# Substitutions in a minibinder against an Imm8 family immunity protein

The target was an Imm8 family immunity protein from Burkholderiales.

Target sequence: MKAAVKNITSDIFYLKTYCPDNLRNFSISLRVQIGLDCTLGADDFEIFICTPEWLIDNIYNPYWGRGLLLIREYKLQEVYKNIHELVDGIEGESWQEISTKLSKFFLWEFDDYKYKRCSYVLSKV

Starting binder sequence: MKLDLSEAKIRRIASEAPRPIPLAMRYFRRVYRAFKRRNGRPPTNAEVLALQKLFDKALRERFRQ

This is the structural model for those sequences.
């Protein structure tokens, strides 16, 4: 089974006309709908796109980096290309296997529960 | 540009955000919705950028503590 991107959107920007004030200092969260290439179904995933300059201004505590795509400057077509290339390279024997692989790069809609388990910071399961 | 949503409201939403960075950024949707409720329309891209700067500032102030 192969993963496929079904759609990429923003909940807060109109991406067709979005342009950050500073191309080298920005962040944007994207909703990435990913499912099996042979079906119409998809789950919602999220990826946070930002630049290193944005991170230095906004990170005060250690962060492990999951759910980030770093780029040197804003270029939406490069973001789309990189998301598609990553997802198109992911396959498995089930959707659960594929979604586990995707979760190494994206935040999945149920990922808060998985993230807490992996970090073992929150022991209630 | 004038943003018809108080900084106190934005700061309150930022104070409730869970984990930093990607999960904390999900809480900006609440700022977006609060603006929409107050103004009867969605913010423009320019207004979203301005709101996001205030939200990011509030998160930075919170996480410096």
């Amino acid at each position: 089974m192969k993963a496929a991107v079904k759609n990429i959107t923003s909940d807060i920007f109109y991406l067709k006309t979005y342009c950050p004030d500073n191309l080298r200092n920005f962040s944007i969260s994207l909703r990435v709908q990913i499912g099996l290439d042979c079906t119409l179904g998809a789950d919602d995933f999220e990826i946070f796109i930002c630049t290193p300059e944005w991170l230095i201004d906004n990170i005060y505590n250690p962060y492990w980096g999951r759910g980030l795509l770093l780029i040197r400057e804003y270029k939406l077509q490069e973001v789309y290309k990189n998301i598609h290339e990553l997802v198109d390279g992911i396959e498995g024997e089930s959707w659960q296997e594929i979604s586990t692989k995707l979760s190494k790069f994206f935040l999945w809609e149920f990922d808060d529960y998985k993230y807490k388990r992996c970090s073992y910071v929150l022991s209630k399961v | 540009m004038k943003l018809d949503l108080s900084e106190a409201k934005i700061r309150r939403i930022a104070s409730e955000a869970p984990r930093p960075i990607p999960l904390a950024m999900r809480y900006f949707r609440r700022v977006y919705r609060a603006f929409k409720r107050r103004n009867g329309r969605p913010p423009t891209n320019a207004e979203v950028l301005a709101l996001q700067k205030l939200f990011d500032k509030a998160l930075r102030e919170r996480f410096r503590q």

All structures and effects on binding were computed rather than measured, and are at best reasonable guesses.

## 1. F28E

Predicted binding after F28E was far worse than that of the reference (the best design so far, here the starting binder). Binder F28, in helix 2, had packed against target I12, and the variant could not be placed reliably. A carboxylate was probably a poor partner for this hydrophobic side chain.

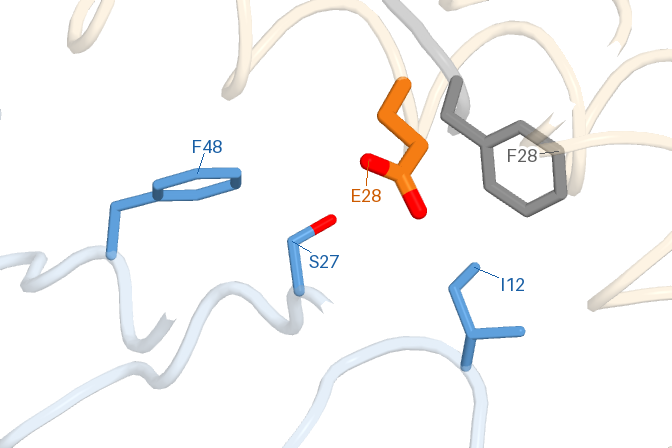
F28E beside target I12, S27 and F48, with the old side chain gray, the new one orange and target residues blue. The close-ups each come from a single predicted structure, whose polar contacts are dashed; the text follows the consensus of the predictions, so the two can differ.

## 2. L49H

Judged against the reference, L49H conferred diminished predicted binding. Binder L49, in helix 3, had rested on target F13, and no dependable complex emerged with histidine. The rigid, polar ring may have fitted there less well than leucine.

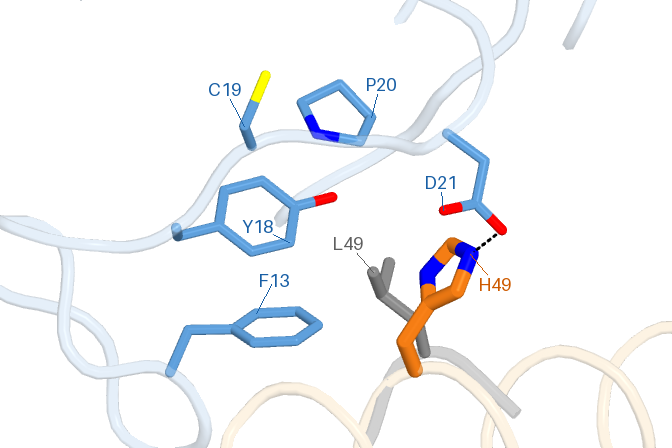
L49H with target F13, Y18, C19, P20 and D21.

## 3. V48F

The V48F variant was predicted to bind far less avidly than the reference. Binder V48, in helix 3, had lain against target loop residues I12 and F13. The variant's binding mode was uncertain, but phenylalanine was plausibly too large for this space.

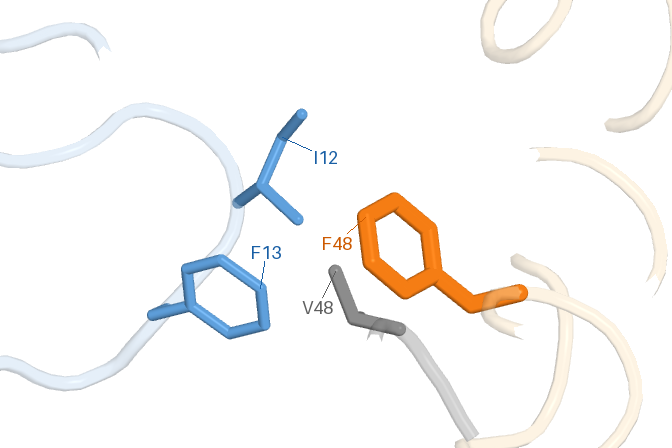
V48F with target I12 and F13.

## 4. N45D

If N45D were made, binding would be expected to suffer severely. Binder N45, in helix 3, had packed against target F13 and Y14 and hydrogen-bonded to target T17 and the Y14 backbone. Aspartate gave no reliable pose, perhaps because it keeps the shape of asparagine but replaces its hydrogen-bond donor with a negative charge.

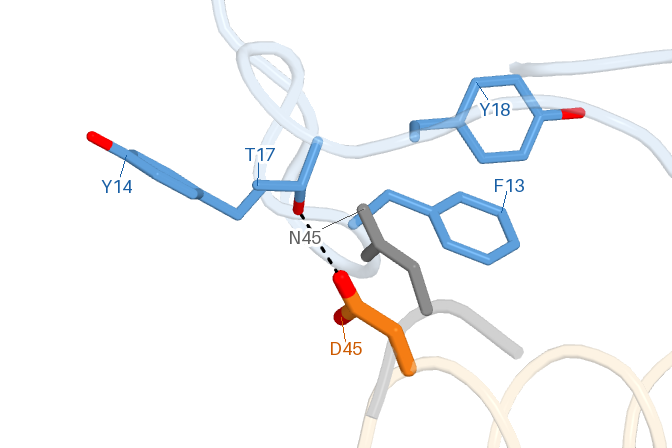
N45D with target F13, Y14, T17 and Y18.

## 5. R60Q

When R60Q was modeled, the stability of the complex was essentially unaffected, and the reference was kept. Like arginine, glutamine at this helix 3 position hydrogen-bonded to target N58 and contacted N58 and Y60. It also bonded to the target D57 backbone. The positive charge thus appeared dispensable.

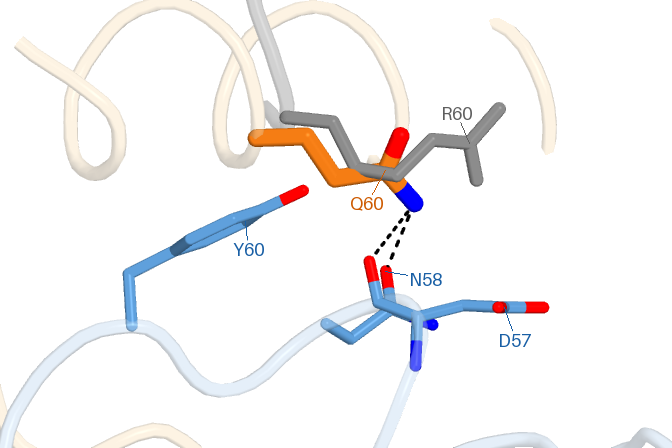
R60Q with target D57, N58 and Y60.

## 6. V48T/R60K

Swapped into the reference, V48T/R60K boosted predicted binding, and both substitutions were carried forward. Binder T48, similar in shape to valine, stayed against target I12 and F13, while K60 kept target Y60 but lost N58. Elsewhere, binder R19 gained a hydrogen bond to target N61, binder Q52 reached target F13, and binder I21 exchanged target F48 for N58. The gain could not be assigned to either substitution alone.

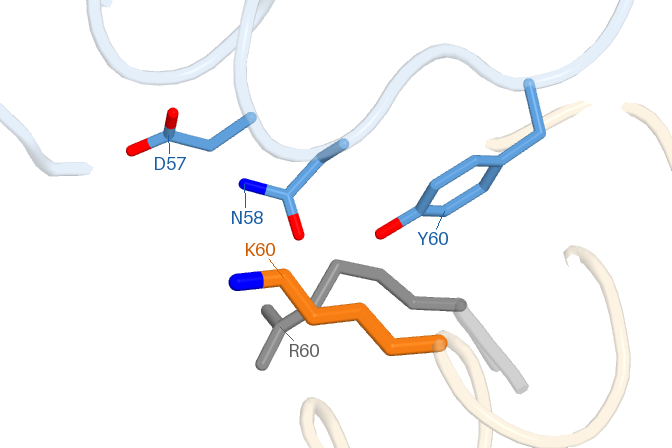
R60K with target D57, N58 and Y60.

## 7. K60R

Predicted binding after K60R was on par with that of the reference, which retained lysine. Arginine restored the hydrogen bond and packing with target N58, while binder I21 lost that residue and binder P22 gained target L107. Lysine therefore seemed unnecessary for the preceding improvement.

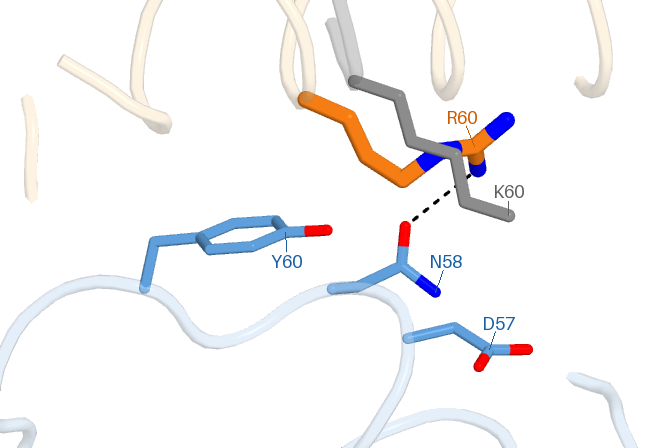
K60R with target D57, N58 and Y60.

## 8. N45E

Relative to the reference, N45E conferred greatly diminished computed binding. No trustworthy arrangement replaced the contacts of binder N45 with target F13, Y14 and T17. Like aspartate, glutamate is charged and lacks a side-chain donor, again suggesting that this target loop favored the neutral amide.

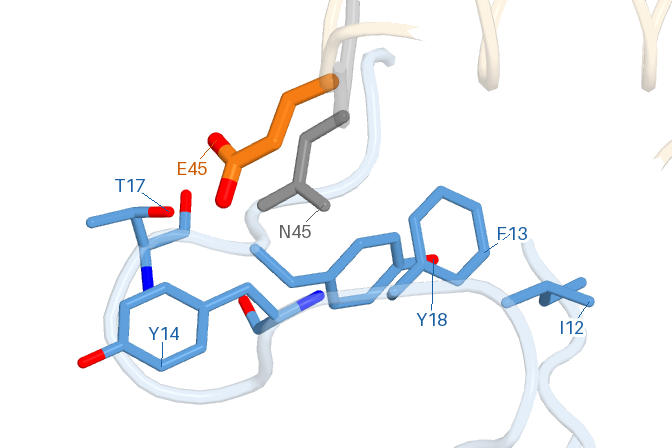
N45E, laid onto the earlier design's pose, with target I12, F13, Y14, T17 and Y18.

## 9. M25K

The M25K variant was expected to bind less avidly than the reference. Lysine at this helix 2 position touched target F48 and W54, as methionine had, while binder R29 lost its packing against target D11. The penalty may have come from partly burying a charge against aromatic rings.

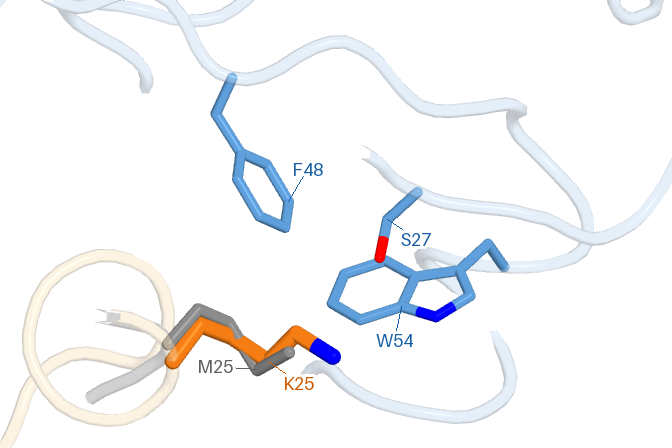
M25K with target S27, F48 and W54.

## 10. P20V/L49Q

With P20V/L49Q, binding was predicted to be largely untouched, and neither substitution was retained. In a binder loop, V20 kept proline's contact with target Y63 and added Y115. Binder Q49 still met target F13, reached target P20 and hydrogen-bonded to the target D21 backbone. Other contacts came and went, and losses such as the bond from binder R19 to target N61 may have offset the gains.

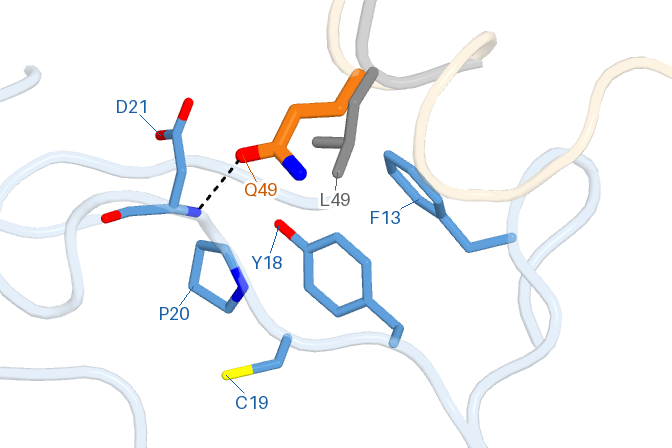
L49Q with target F13, Y18, C19, P20 and D21.

## 11. M25Q

When M25Q was modeled, the complex was stabilized, and this variant became the reference. Glutamine preserved methionine's packing against target F48 and W54, while binder I21 regained target F48 in place of N58 and binder P22 gained target L107. Binder R29 lost its packing against target D11, as with M25K, so that loss did not distinguish the outcomes. A neutral amide may have let neighboring residues settle without the cost of burying a charge.

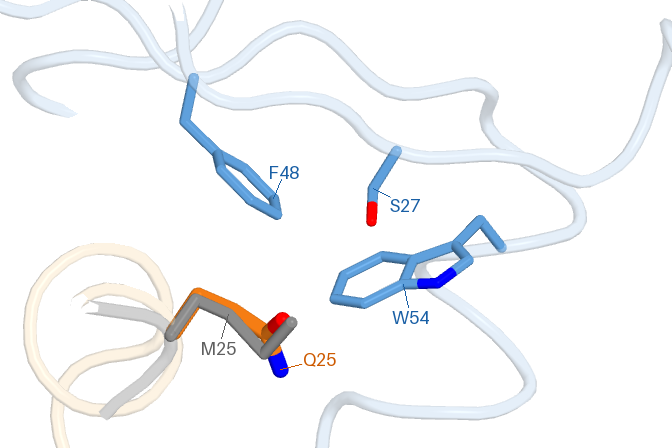
M25Q with target S27, F48 and W54.

## 12. Y27P

Introduced into the reference, Y27P severely impaired predicted binding. Binder Y27 had made no persistent contact with the target, yet the variant had no well-defined pose. Proline lacks the backbone NH used in helical hydrogen bonding and probably distorted helix 2, which carried much of the interface.

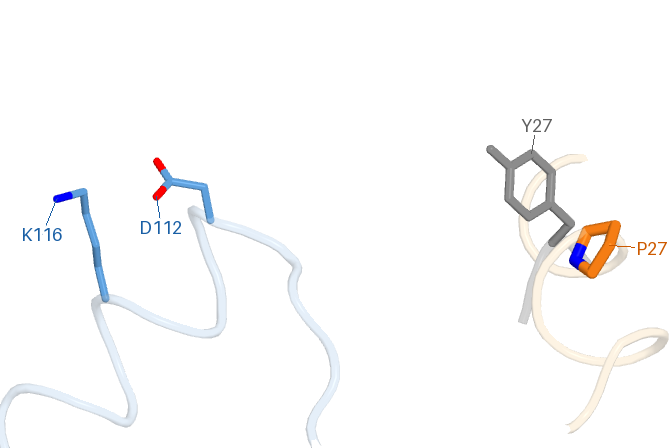
Y27P with target D112 and K116.

## 13. F28L

Computed binding after F28L was better than that of the reference, and the substitution was carried forward. Leucine maintained the contact with target I12. Binder P22 gained packing against target F48, binder R29 against target D11, and binder Q52 hydrogen-bonded to the target S27 backbone, although binder R19 lost its bond to target N61. Unlike glutamate, leucine kept the site hydrophobic, and its smaller size than phenylalanine may have allowed a closer fit.

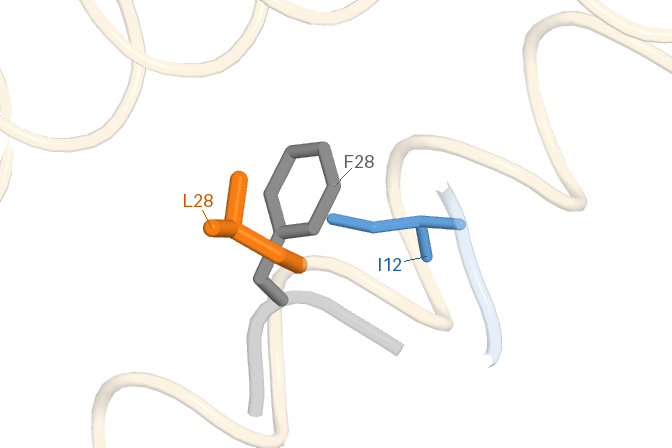
F28L with target I12.

## 14. K60R

Judged against the updated reference, K60R conferred no appreciable change in predicted binding and was not adopted. Arginine again added a hydrogen bond and packing with target N58 while keeping Y60. Binder R64 gained a hydrogen bond to target Y60, but binder R26 lost its salt bridge and packing with target D112, possibly balancing the gains.

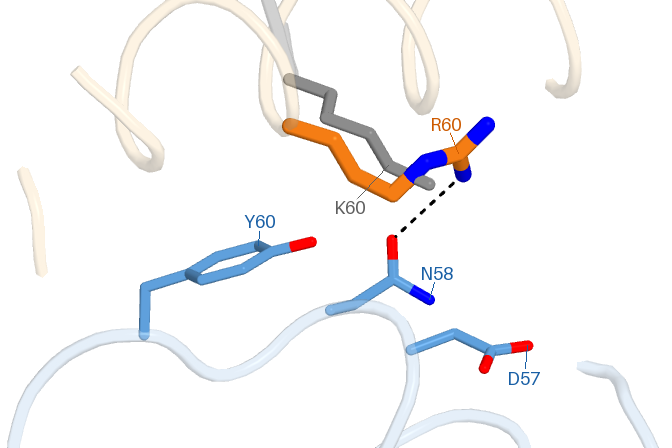
K60R with target D57, N58 and Y60.

## 15. Q25F/L49R

The Q25F/L49R variant was predicted to bind far less avidly than the reference. Binder F25 remained against target F48 and W54. Binder R49 kept target F13 and added packing with Y18, a hydrogen bond to the C19 backbone and a salt bridge with D21. These contacts did not explain the decline, and neither substitution was tested alone.

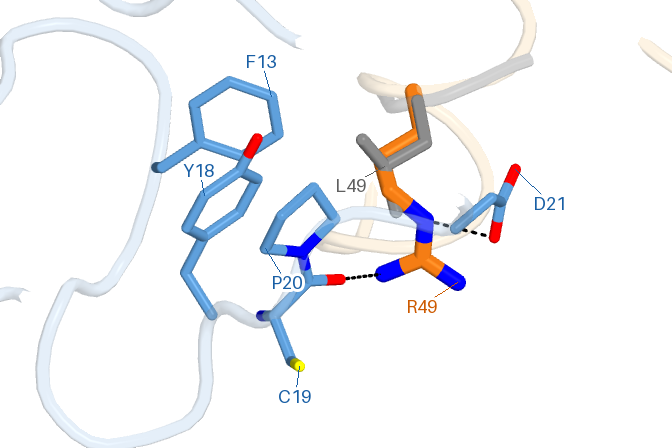
L49R with target F13, Y18, C19, P20 and D21.

## 16. N45L/K53Y

If N45L/K53Y were made, binding would be expected to be heavily compromised. The variant could not be positioned with confidence. Leucine could not reproduce the hydrogen bonds from binder N45 to target Y14 and T17, nor tyrosine the salt bridge from binder K53, in helix 3, to target D21. Either loss, or both, may have been responsible.

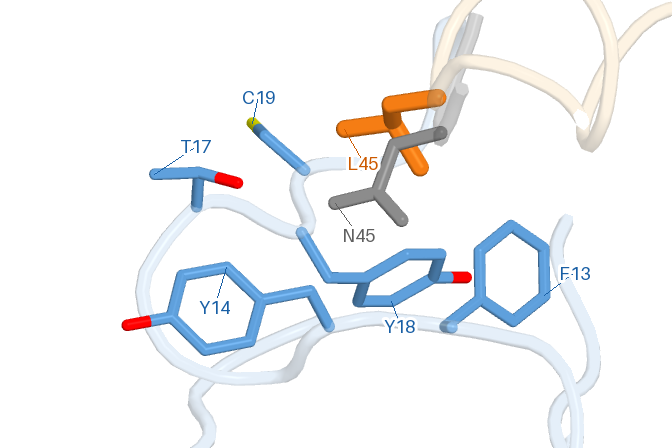
N45L, laid onto the earlier design's pose, with target F13, Y14, T17, Y18 and C19.

## 17. I21W

When I21W was modeled, the complex was destabilized. Tryptophan at this helix 2 position kept isoleucine's contacts with target F48, W54 and I59 and extended to L55, Y63 and L68. However, binder P20, P22 and R26 lost packing against target Y63, L68 and D112, respectively. The bulky ring apparently gained surface at its neighbors' expense.

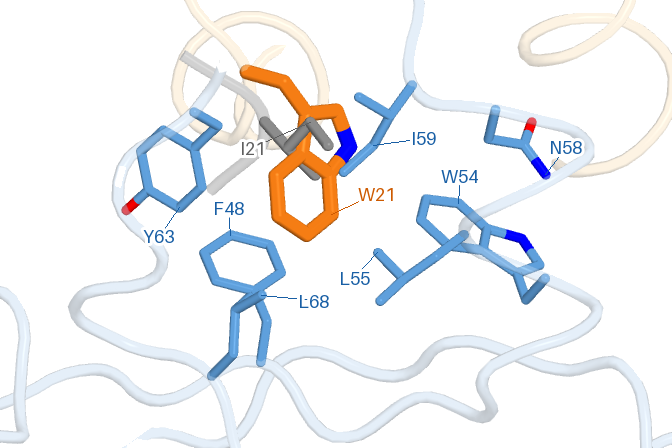
I21W with target F48, W54, L55, N58, I59, Y63 and L68.

## 18. T48V

Swapped into the reference, T48V did not appreciably alter predicted binding, and threonine was kept. Both side chains lay against target I12 and F13. Binder R19 regained its bond to target N61, while binder R26 lost packing against target D112. Size seemed to matter more here than the hydroxyl group. Since neither reversion of V48T/R60K had a clear cost, the gain in step 6 remained unexplained.

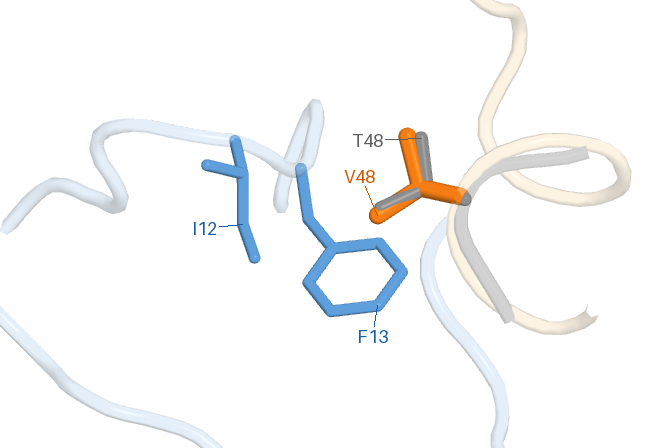
T48V with target I12 and F13.

## Final design and target preferences

The best design, reached in step 13, carried M25Q/F28L/V48T/R60K. It was predicted to bind far better than the starting binder, with a confidently modeled interface.

Final binder sequence: MKLDLSEAKIRRIASEAPRPIPLAQRYLRRVYRAFKRRNGRPPTNAETLALQKLFDKALKERFRQ

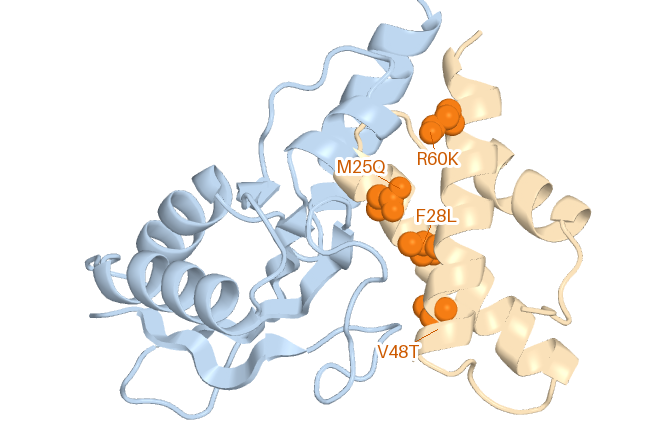
The final complex, with the target pale blue, the binder pale orange and side chains that differ from the start as orange spheres.

The predictions favored compact side chains against the target loop bearing I12 and F13: leucine at binder position 28, threonine or valine at 48, and leucine at 49, supported by binder Y32. Glutamine at 49 was tolerated alongside P20V. Binder position 45 favored asparagine, hydrogen-bonded to target Y14 and T17.

Against the aromatic surface of target F48, W54 and Y63, the favored binder residues were I21, P22 and an uncharged glutamine at 25. Salt bridges linked binder R26 to target E46 and D112, binder R29 to target D11 and E46, and binder K53 to target D21, although none was tested in isolation. Binder position 60, beside target Y60, accepted arginine, lysine or glutamine.

The predictions disfavored acidic residues at binder positions 28 and 45, lysine at 25, histidine at 49, large aromatic rings at 21 and 48, and proline at 27 within helix 2. Overall, they favored side chains matched to their sites in size and charge over those that merely reached more of the target.